Helical minibinder variants against a Rotaria tetratricopeptide repeat protein

The binder covered a largely helical surface near the N-terminus of the target, a tetratricopeptide repeat protein from an unclassified Rotaria, possibly one domain of a longer chain. Every structure and binding effect described here was inferred by computation, and none was observed in an experiment.

Target sequence: MLPERYPNQVIAYSNIGNVHRFMGDYKMALTFHQKALNIQKNVQCNPLEYATTYTNLGETYQEMQNYSTALTYFQKGLQIREKKLPKIILT

Starting binder, 89 residues: MSKVKISKKKMKKILKEVAKNMAEQIKEMGLDDDGIDAGLDSMAEVEEELLKYADDDDDDDEDDEEEDEELKKEAREAFLEAVEEVKKQ

Here is the predicted structure of the unmutated complex.
């Protein structure tokens, strides 16, 4: 349960996940990125944060050479960004 | 906890890569002072996580107070440099 500082906790989990990805510890990288995603879904945070977490998961699977799973996550992140970016562009 | 040990050179490389990723993330969300402050706080946590894997065979007792401060400075500087780079894009 992470009630008091959830936005900072999402950022922390994402960065720690990337630390482990860059170290080649992909199991830990996935664990931390999934923790970030779970918090984001529970607290309805900024949708662009969802997109970034999906991209982080995609990058991790890509480095594991699981390209099918990586593509799925990259597509989820892209779908979110297209939905947010067109609104910004039209304004 | 972890069995992996990383060199000081690799730690600095990882800090730079994490800083770049975080600066790009914050840029997408508006790159404001609150985001930069959150990024600085997170780089301190990244530095602490990397220290768990530091290869420190020679200085078990002294426990790296000077190295810790140096790494904190480098983490902060890497992030601020990455922020300035994304502002130029």
């Amino acid at each position: 349960m992470l009630p008091e500082r959830y936005p900072n906790q999402v950022i922390a989990y994402s960065n720690i996940g990337n630390v482990h990805r860059f170290m080649g510890d992909y199991k830990m990288a996935l664990t931390f990125h999934q923790k970030a995603l779970n918090i984001q879904k529970n607290v309805q945070c900024n949708p662009l944060e969802y997109a970034t977490t999906y991209t982080n998961l995609g990058e991790t699977y890509q480095e594991m050479q699981n390209y099918s799973t990586a593509l799925t996550y990259f597509q989820k992140g892209l779908q979110i960004r297209e939905k947010k970016l067109p609104k910004i562009i039209l304004t | 906890m972890s069995k992996v040990k990383i060199s000081k050179k690799k730690m600095k490389k990882i800090l730079k890569e994490v800083a770049k990723n975080m600066a790009e993330q914050i840029k997408e969300m508006g790159l404001d002072d609150d985001g930069i402050d959150a990024g600085l706080d997170s780089m301190a946590e990244v530095e602490e996580e990397l220290l768990k894997y530091a290869d420190d065979d020679d200085d078990d007792d002294e426990d790296d107070e000077e190295e810790d401060e140096e790494l904190k400075k480098e983490a902060r500087e890497a992030f601020l440099e990455a922020v300035e780079e994304v502002k130029k894009q």

Residues below belong to the binder unless marked as the target's. At the start, the first helix laid Ile14, Glu17 and Val18 against target Phe22, and Glu28 formed a salt bridge with target Arg81. From the second helix, Ser42 and Glu49 hydrogen-bonded to target Asn15 and His20, respectively, while Val46 and Leu50 covered target Val19. Each mutant was made from, and compared with, the best design so far, called the working design.

Mutant 1. With Val4Ile, Asn21Glu and Met22Asn, the binder was predicted to hold the target more avidly. Methionine 22 had only grazed target Ile11 and Asn15, whereas asparagine hydrogen-bonded to the latter, a plausible gain from pairing amides. Loop residue Ile4 reached target Asp25, and Glu21 met target Phe22, though near the like charge of target Glu59. Gln25 also gained a hydrogen bond to target Ser14. All three edits entered the working design.

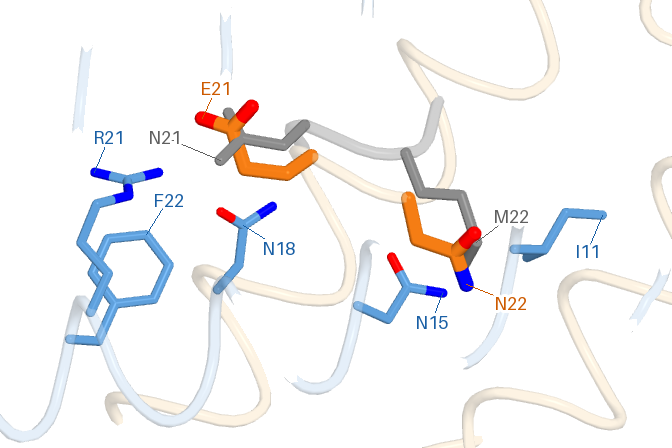
Asn21Glu and Met22Asn beside target Asn15, Arg21 and Phe22, with old side chains gray, new ones orange and target residues blue. Dashes in these pictures mark polar contacts in a single prediction; the text follows the consensus of the predictions, so the two can differ.

Mutant 2. Had Glu21Pro, Asn22Thr, Glu45Arg and Glu49Asp gone ahead, the working design would have been by far the better predicted binder. No reliable placement emerged, so the new contacts were unknown. Proline may have disrupted the first helix, and the edits also altered the hydrogen-bonding partners of target Asn15 and His20.

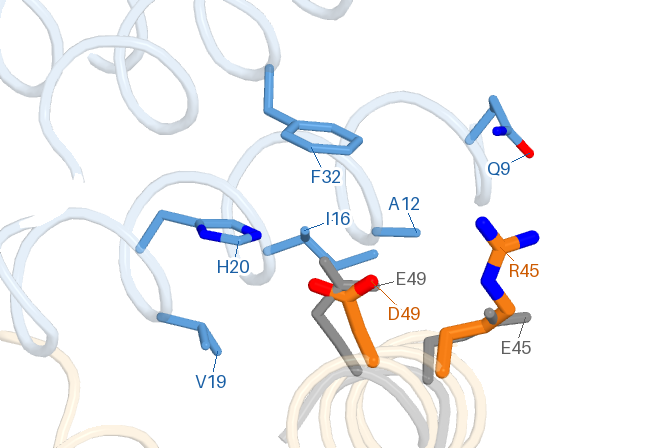
Glu49Asp and Glu45Arg, overlaid on the earlier pose, near target Ala12, Ile16 and His20.

Mutant 3. Ile14Val, Glu17Phe and Glu49Asn weakened predicted binding. Ile14 had rested against target Val19, Phe22 and Met23; the smaller valine only skimmed the last two. Asn49 still touched target Ile16 but lost the hydrogen bond to target His20. Phe17 merely retained the contact with target Phe22, so shortening the other two side chains seemed the likelier cost.

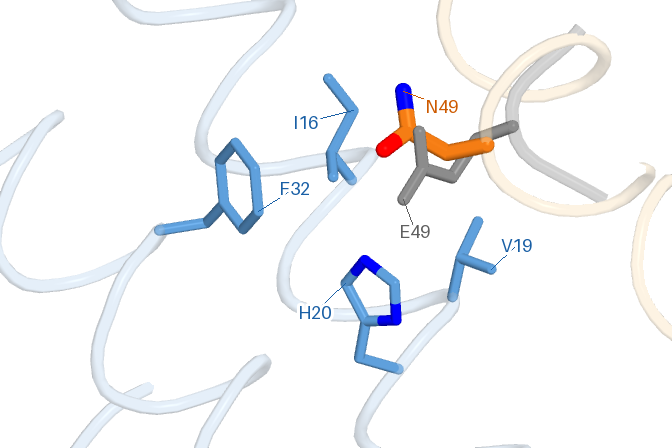
Glu49Asn with target Ile16, Val19 and His20.

Mutant 4. Our calculations indicated that Glu17Leu, Ala38Ile, Glu49Pro and Leu50Ala strongly disfavored complex formation. The binder could not be positioned with confidence. Proline at 49 removed the partner of target His20 and probably strained the second helix, while alanine offered less than Leu50 to cover target Val19.

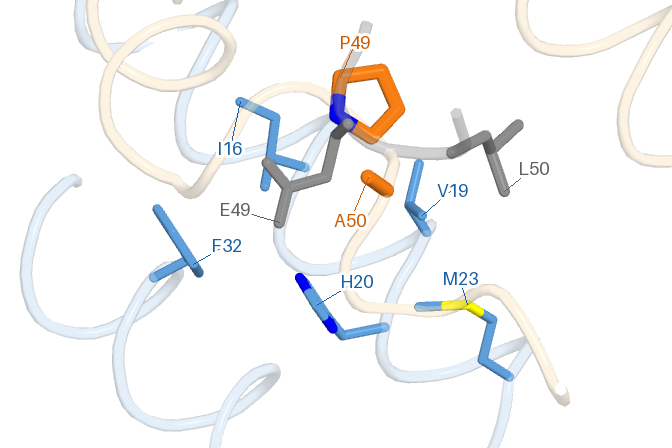
Glu49Pro and Leu50Ala, superimposed on the earlier pose, by target Val19, His20 and Met23.

Mutant 5. With Glu17Lys and Gly35His, the binder was expected to grip the target more tightly. Lys17 lay against target Phe22, as glutamate had. Gly35 had scarcely touched target Tyr6, whereas histidine reached target Pro7, and Ile26, Met29 and Ala38 gained contacts with target Ile11, Pro7 and Asn8, respectively. Closer seating at this end of the site may have explained the gain. Both edits were carried forward.

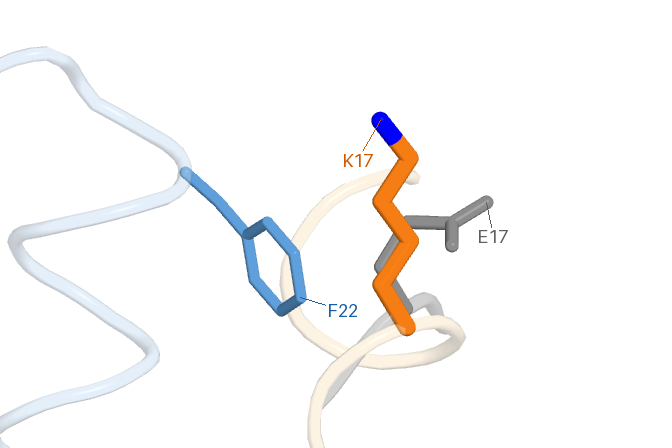
Glu17Lys next to target Phe22.

Mutant 6. Adopting Ile6Val, Glu28Asp and Ala38Ile would have roughly matched the working design in predicted binding. The shorter Asp28 kept the hydrogen bond to target Thr52 and touched target Leu48, but lost the salt bridge to target Arg81. Ile38 extended alanine's contact with target Asn8 to target Pro7 and Ile11, perhaps compensating. Val6 still met target Met23. The edits were not kept.

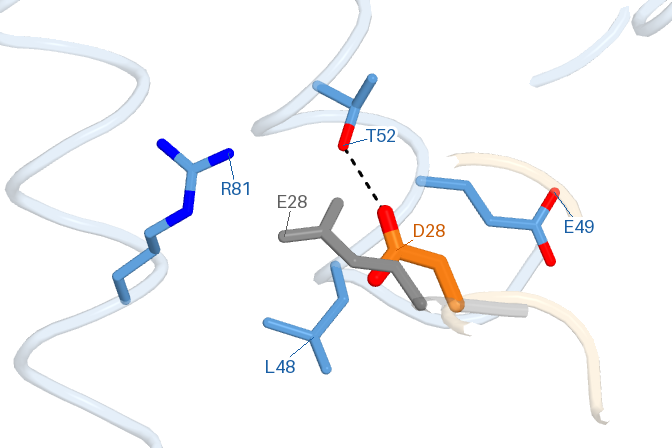
Glu28Asp among target Leu48, Thr52 and Arg81.

Mutant 7. Met29Gln, Ala38Ile, Ser42His and Tyr53His reduced computed affinity. Gln29 hydrogen-bonded to target Glu49 but gave up methionine's nonpolar contacts with target Pro7 and Ile11. His42 traded the hydrogen bond to target Asn15 for contacts around target Ala12, and His53 no longer reached target His20. Ile38 only brushed target Asn8, possibly because the bulkier His42 held the helix away.

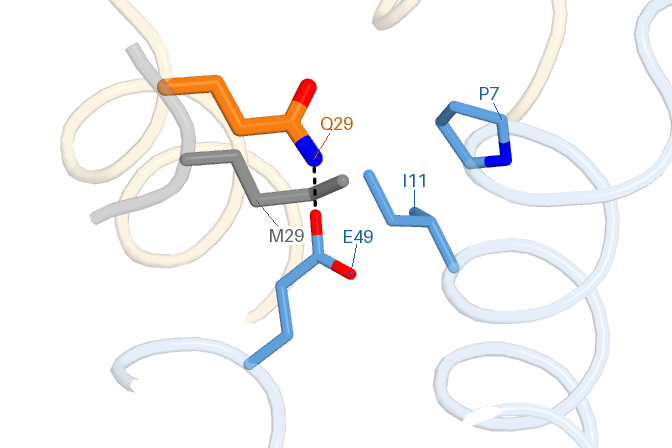
Met29Gln with target Pro7, Ile11 and Glu49.

Mutant 8. In our calculations, Glu28Val, Ser42Lys, Glu49Ser and Tyr53Lys heavily disfavored the complex. No trustworthy pose was found. The edits replaced the polar partners of target Arg81, Thr52, Asn15 and His20 all at once, along with the ring beside target Met23, so no single cause could be identified.

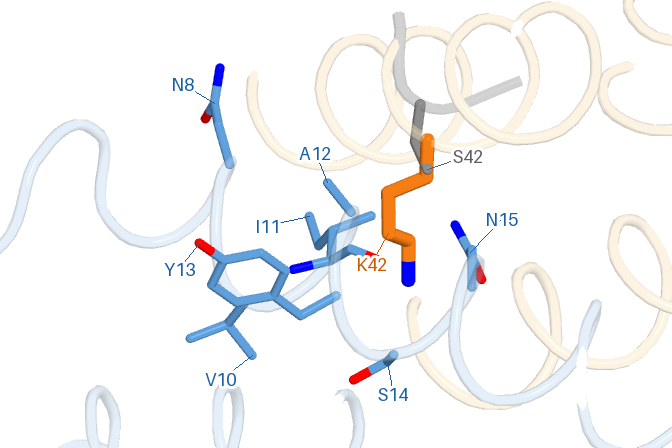
Ser42Lys, placed on the earlier pose, near target Ile11, Ala12 and Asn15.

Mutant 9. Carrying Ile14Leu, Asn22Gln, Ser42Leu and Glu45Met, the binder was predicted to bind far less avidly. Gln22 preserved a hydrogen bond to target Asn15, but Leu42 lost serine's, instead touching target Leu2, Asn8, Ile11 and Ala12. Met45 settled against target Ala12, and Leu14 lost target Met23. Val18 came away from target Asn18, Val19 and Phe22, suggesting that added bulk had displaced the binder.

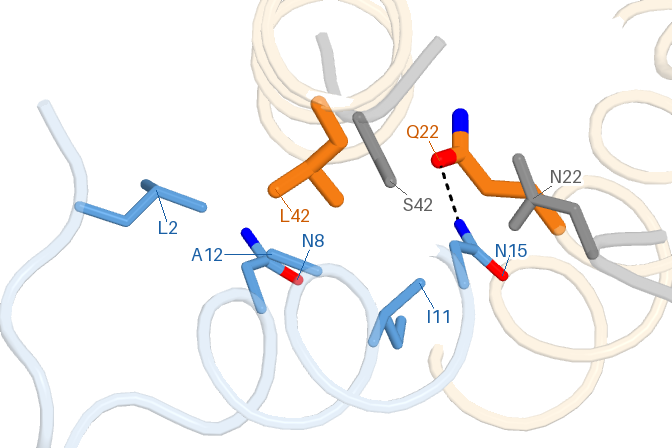
Ser42Leu and Asn22Gln around target Ile11, Ala12 and Asn15.

Mutant 10. Had Ile6Leu, Val18Leu and Gly39Pro been accepted, predicted binding would have fallen far below that of the working design. Valine 18 had nestled among target Asn15, Asn18, Val19 and Phe22; leucine retained only the first and last, perhaps fitting the space poorly. Gln25 lost its hydrogen bond to target Ser14. Pro39 touched target Ile11 but may have distorted the second helix, while Leu6 stayed on target Met23.

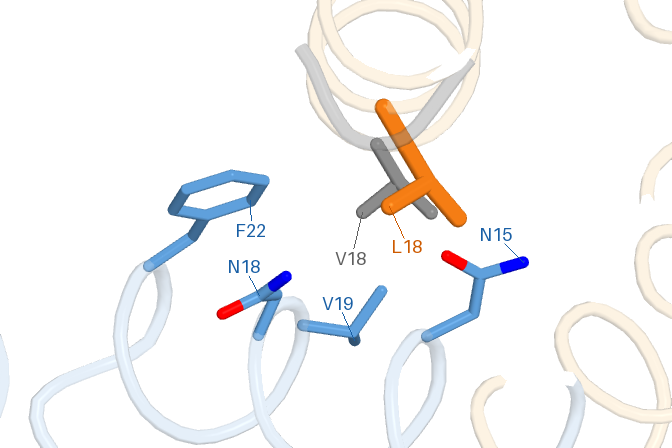
Val18Leu among target Asn15, Asn18, Val19 and Phe22.

Mutant 11. Gln25Asn, Glu45Gln and Glu49Phe lowered predicted affinity. The shorter Asn25 lost the hydrogen bond to target Ser14. Phe49 lay across target Ile16, Val19 and His20 but could not replace glutamate's hydrogen bond to the histidine, and position 45 remained peripheral. Extra nonpolar contact apparently did not repay the polar losses.

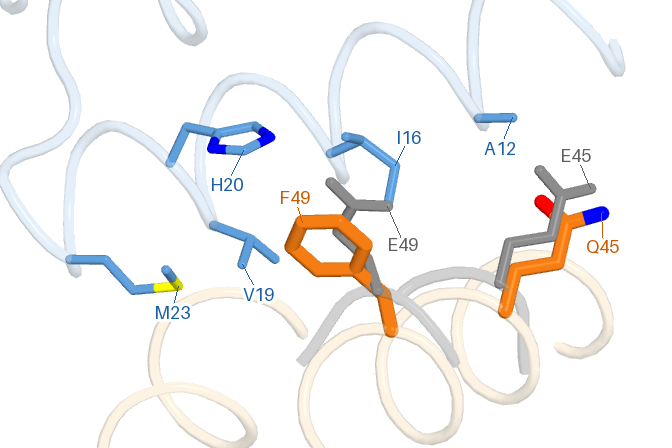
Glu49Phe and Glu45Gln near target Ala12, Ile16 and His20.

Mutant 12. The calculations indicated that Ile6Leu, Glu21Lys and Leu50Lys strongly disfavored association. Lys21 formed a salt bridge with target Glu59 and touched target Phe22, but approached the positive target Arg21. Leu6 still met target Met23. Lys50 abandoned leucine's contact with target Val19, and putting a charge beside that nonpolar residue was a plausible main cost.

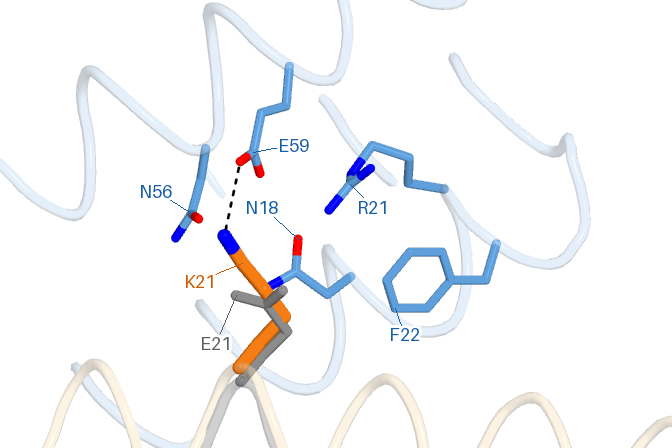
Glu21Lys with target Arg21, Phe22 and Glu59.

Mutant 13. With Ile6Glu, Glu21Val and Ile26Leu, the binder was expected to hold less firmly. Leu26 largely lost isoleucine's contact with target Ile11, and Met29 left target Pro7, suggesting a looser fit there. Val21 was as marginal as glutamate had been. Glu6 still touched target Met23, although a charge probably suited that neighbor less well.

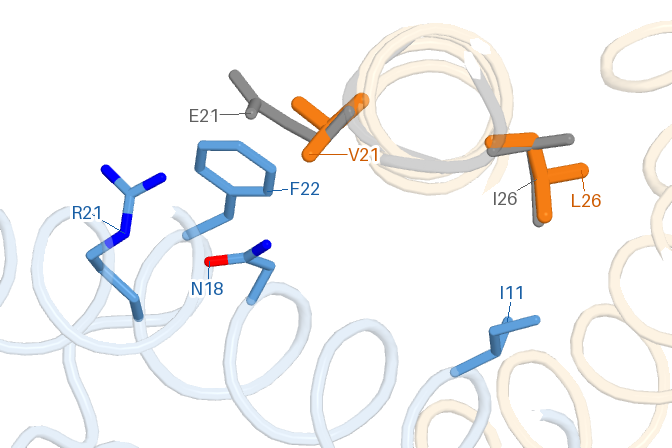
Glu21Val and Ile26Leu with target Ile11, Asn18 and Phe22.

Mutant 14. Once Met1Ser, Ile6Val, Ala38Ile and Asp55Ile were introduced, the working design was outperformed in predicted binding. Ile38 added nonpolar contact with target Ile11 to alanine's contact with target Asn8. Val6 stayed on target Met23, now joined by Ile4. Positions 1 and 55 made no lasting contact before or after. Mutant 6 had shared Ile6Val and Ala38Ile without a gain, so either its Glu28Asp offset them or the loop edits here helped indirectly. All four edits were kept.

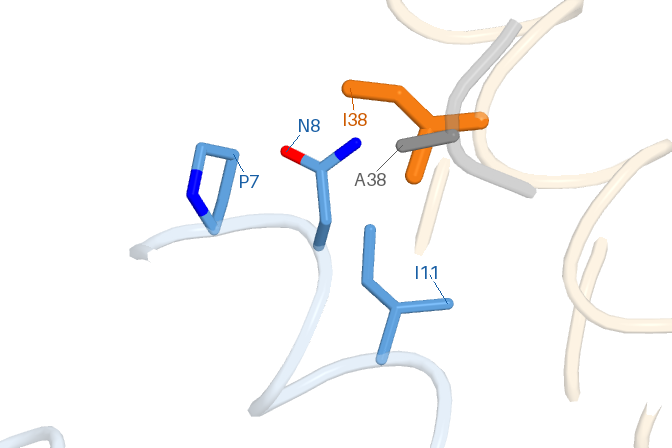
Ala38Ile beside target Pro7, Asn8 and Ile11.

Mutant 15. Ile4Met, Glu28Asp and Glu49Asp weakened modelled binding. Met4 preserved the contacts with target Met23 and Asp25. Both aspartates kept their hydrogen bonds, but Asp28 lost the salt bridge to target Arg81 and Asp49 lost contact with target Ile16. Glutamate's extra length therefore seemed useful at one or both positions.

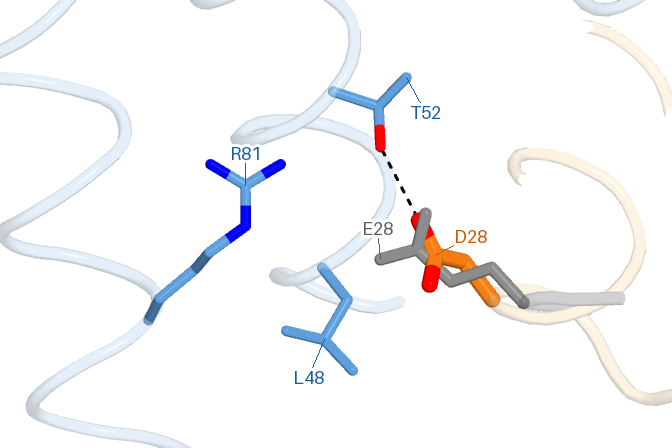
Glu28Asp with target Leu48, Thr52 and Arg81.

Mutant 16. Our calculations indicated that Ile4Val, Glu21Arg and Glu45Val were about neutral toward complex formation. Arg21 turned the like-charge approach to target Glu59 into a salt bridge and hydrogen-bonded to target Asn56, but itself neared target Arg21. Val45 gained contact with target Ile16, while Val4 lost target Asp25. These effects may have cancelled, and the working design stood.

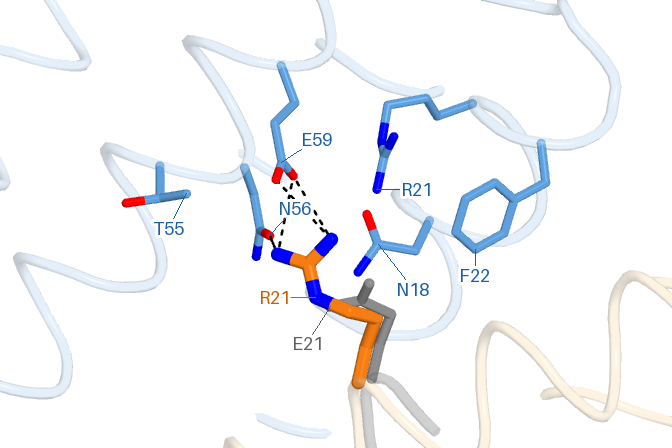
Binder edit Glu21Arg near target Arg21, Asn56 and Glu59.

Mutant 17. Given Ile4Tyr, Val18Leu, Glu45Tyr and Val46Trp, the binder was predicted to bind much less avidly. Its position on the target was unresolved. Val18 and Val46 had both fitted against target Asn15 and Val19, so enlarging them probably crowded the center of the interface, though the tyrosines could also have contributed.

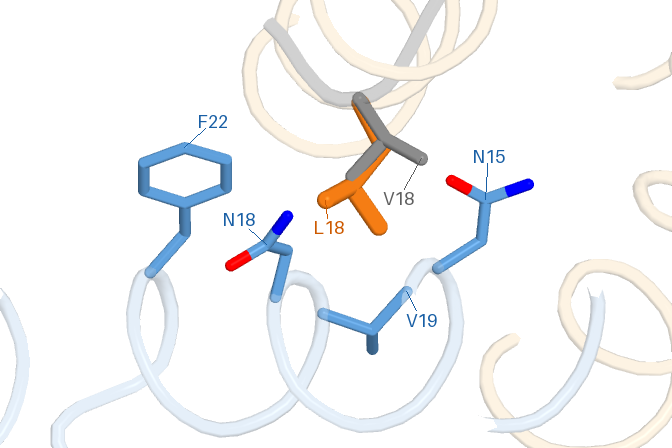
Val18Leu, mapped onto the earlier pose, with target Asn15, Val19 and Phe22.

Mutant 18. Had Ile14Leu, Asn22Ser, Met29Tyr and Glu49Leu gone ahead, the working design would have remained the stronger predicted binder. Tyr29 kept methionine's contacts, reached target Tyr6 and hydrogen-bonded to target Glu49, while Leu14 held its contacts. However, Leu49 lost the hydrogen bond to target His20, and Ser22 kept its bond to target Asn15 without asparagine's close packing. Those losses may have outweighed the tyrosine's gains.

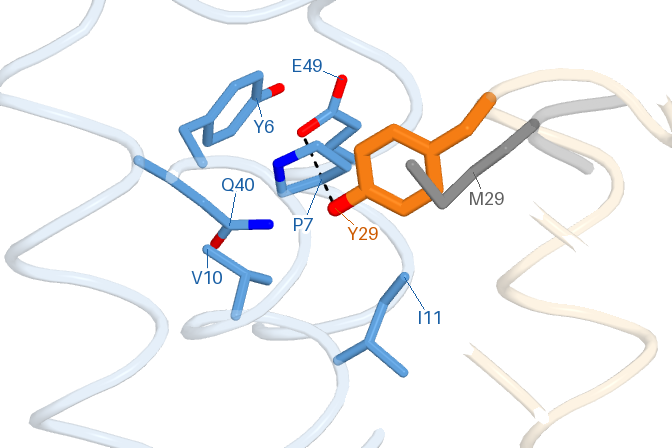
Met29Tyr among target Tyr6, Pro7, Ile11 and Glu49.

The best design overall was mutant 14, which also carried the edits of mutants 1 and 5. Its interface was modelled with confidence, and its predicted binding was far better than that of the starting binder.

Final sequence: SSKIKVSKKKMKKILKKVAKENAEQIKEMGLDDDHIDIGLDSMAEVEEELLKYAIDDDDDDEDDEEEDEELKKEAREAFLEAVEEVKKQ

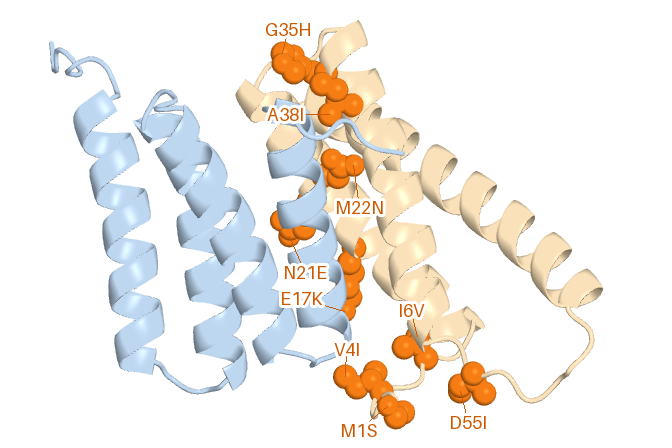
The whole final complex, with the target pale blue, the binder pale orange and side chains differing from the start as orange spheres.

Because edits always came in groups, the preferences at individual positions remained inferences. The predictions favored nonpolar cover for two patches. Around target Val19, Phe22 and Met23, this meant Ile14, Leu50, compact valines at 18 and 46, and the ring of Tyr53, with Ile4 and Val6 at the edge. Around target Pro7 and Ile11, it meant Ile26, Met29 and Ile38.

They also favored polar side chains of the proper length: Asn22 and a small Ser42 for target Asn15, Gln25 for target Ser14, Glu28 for target Thr52 and Arg81, and Glu49 for target His20. Every mutant that replaced Ser42 or Glu49 fared worse. Position 21, near opposite charges on the target, showed no clear benefit from a new salt bridge. The predictions argued against helical prolines, added bulk at 18, 42 or 46, a charge at 50, and giving up an established hydrogen bond for more nonpolar contact.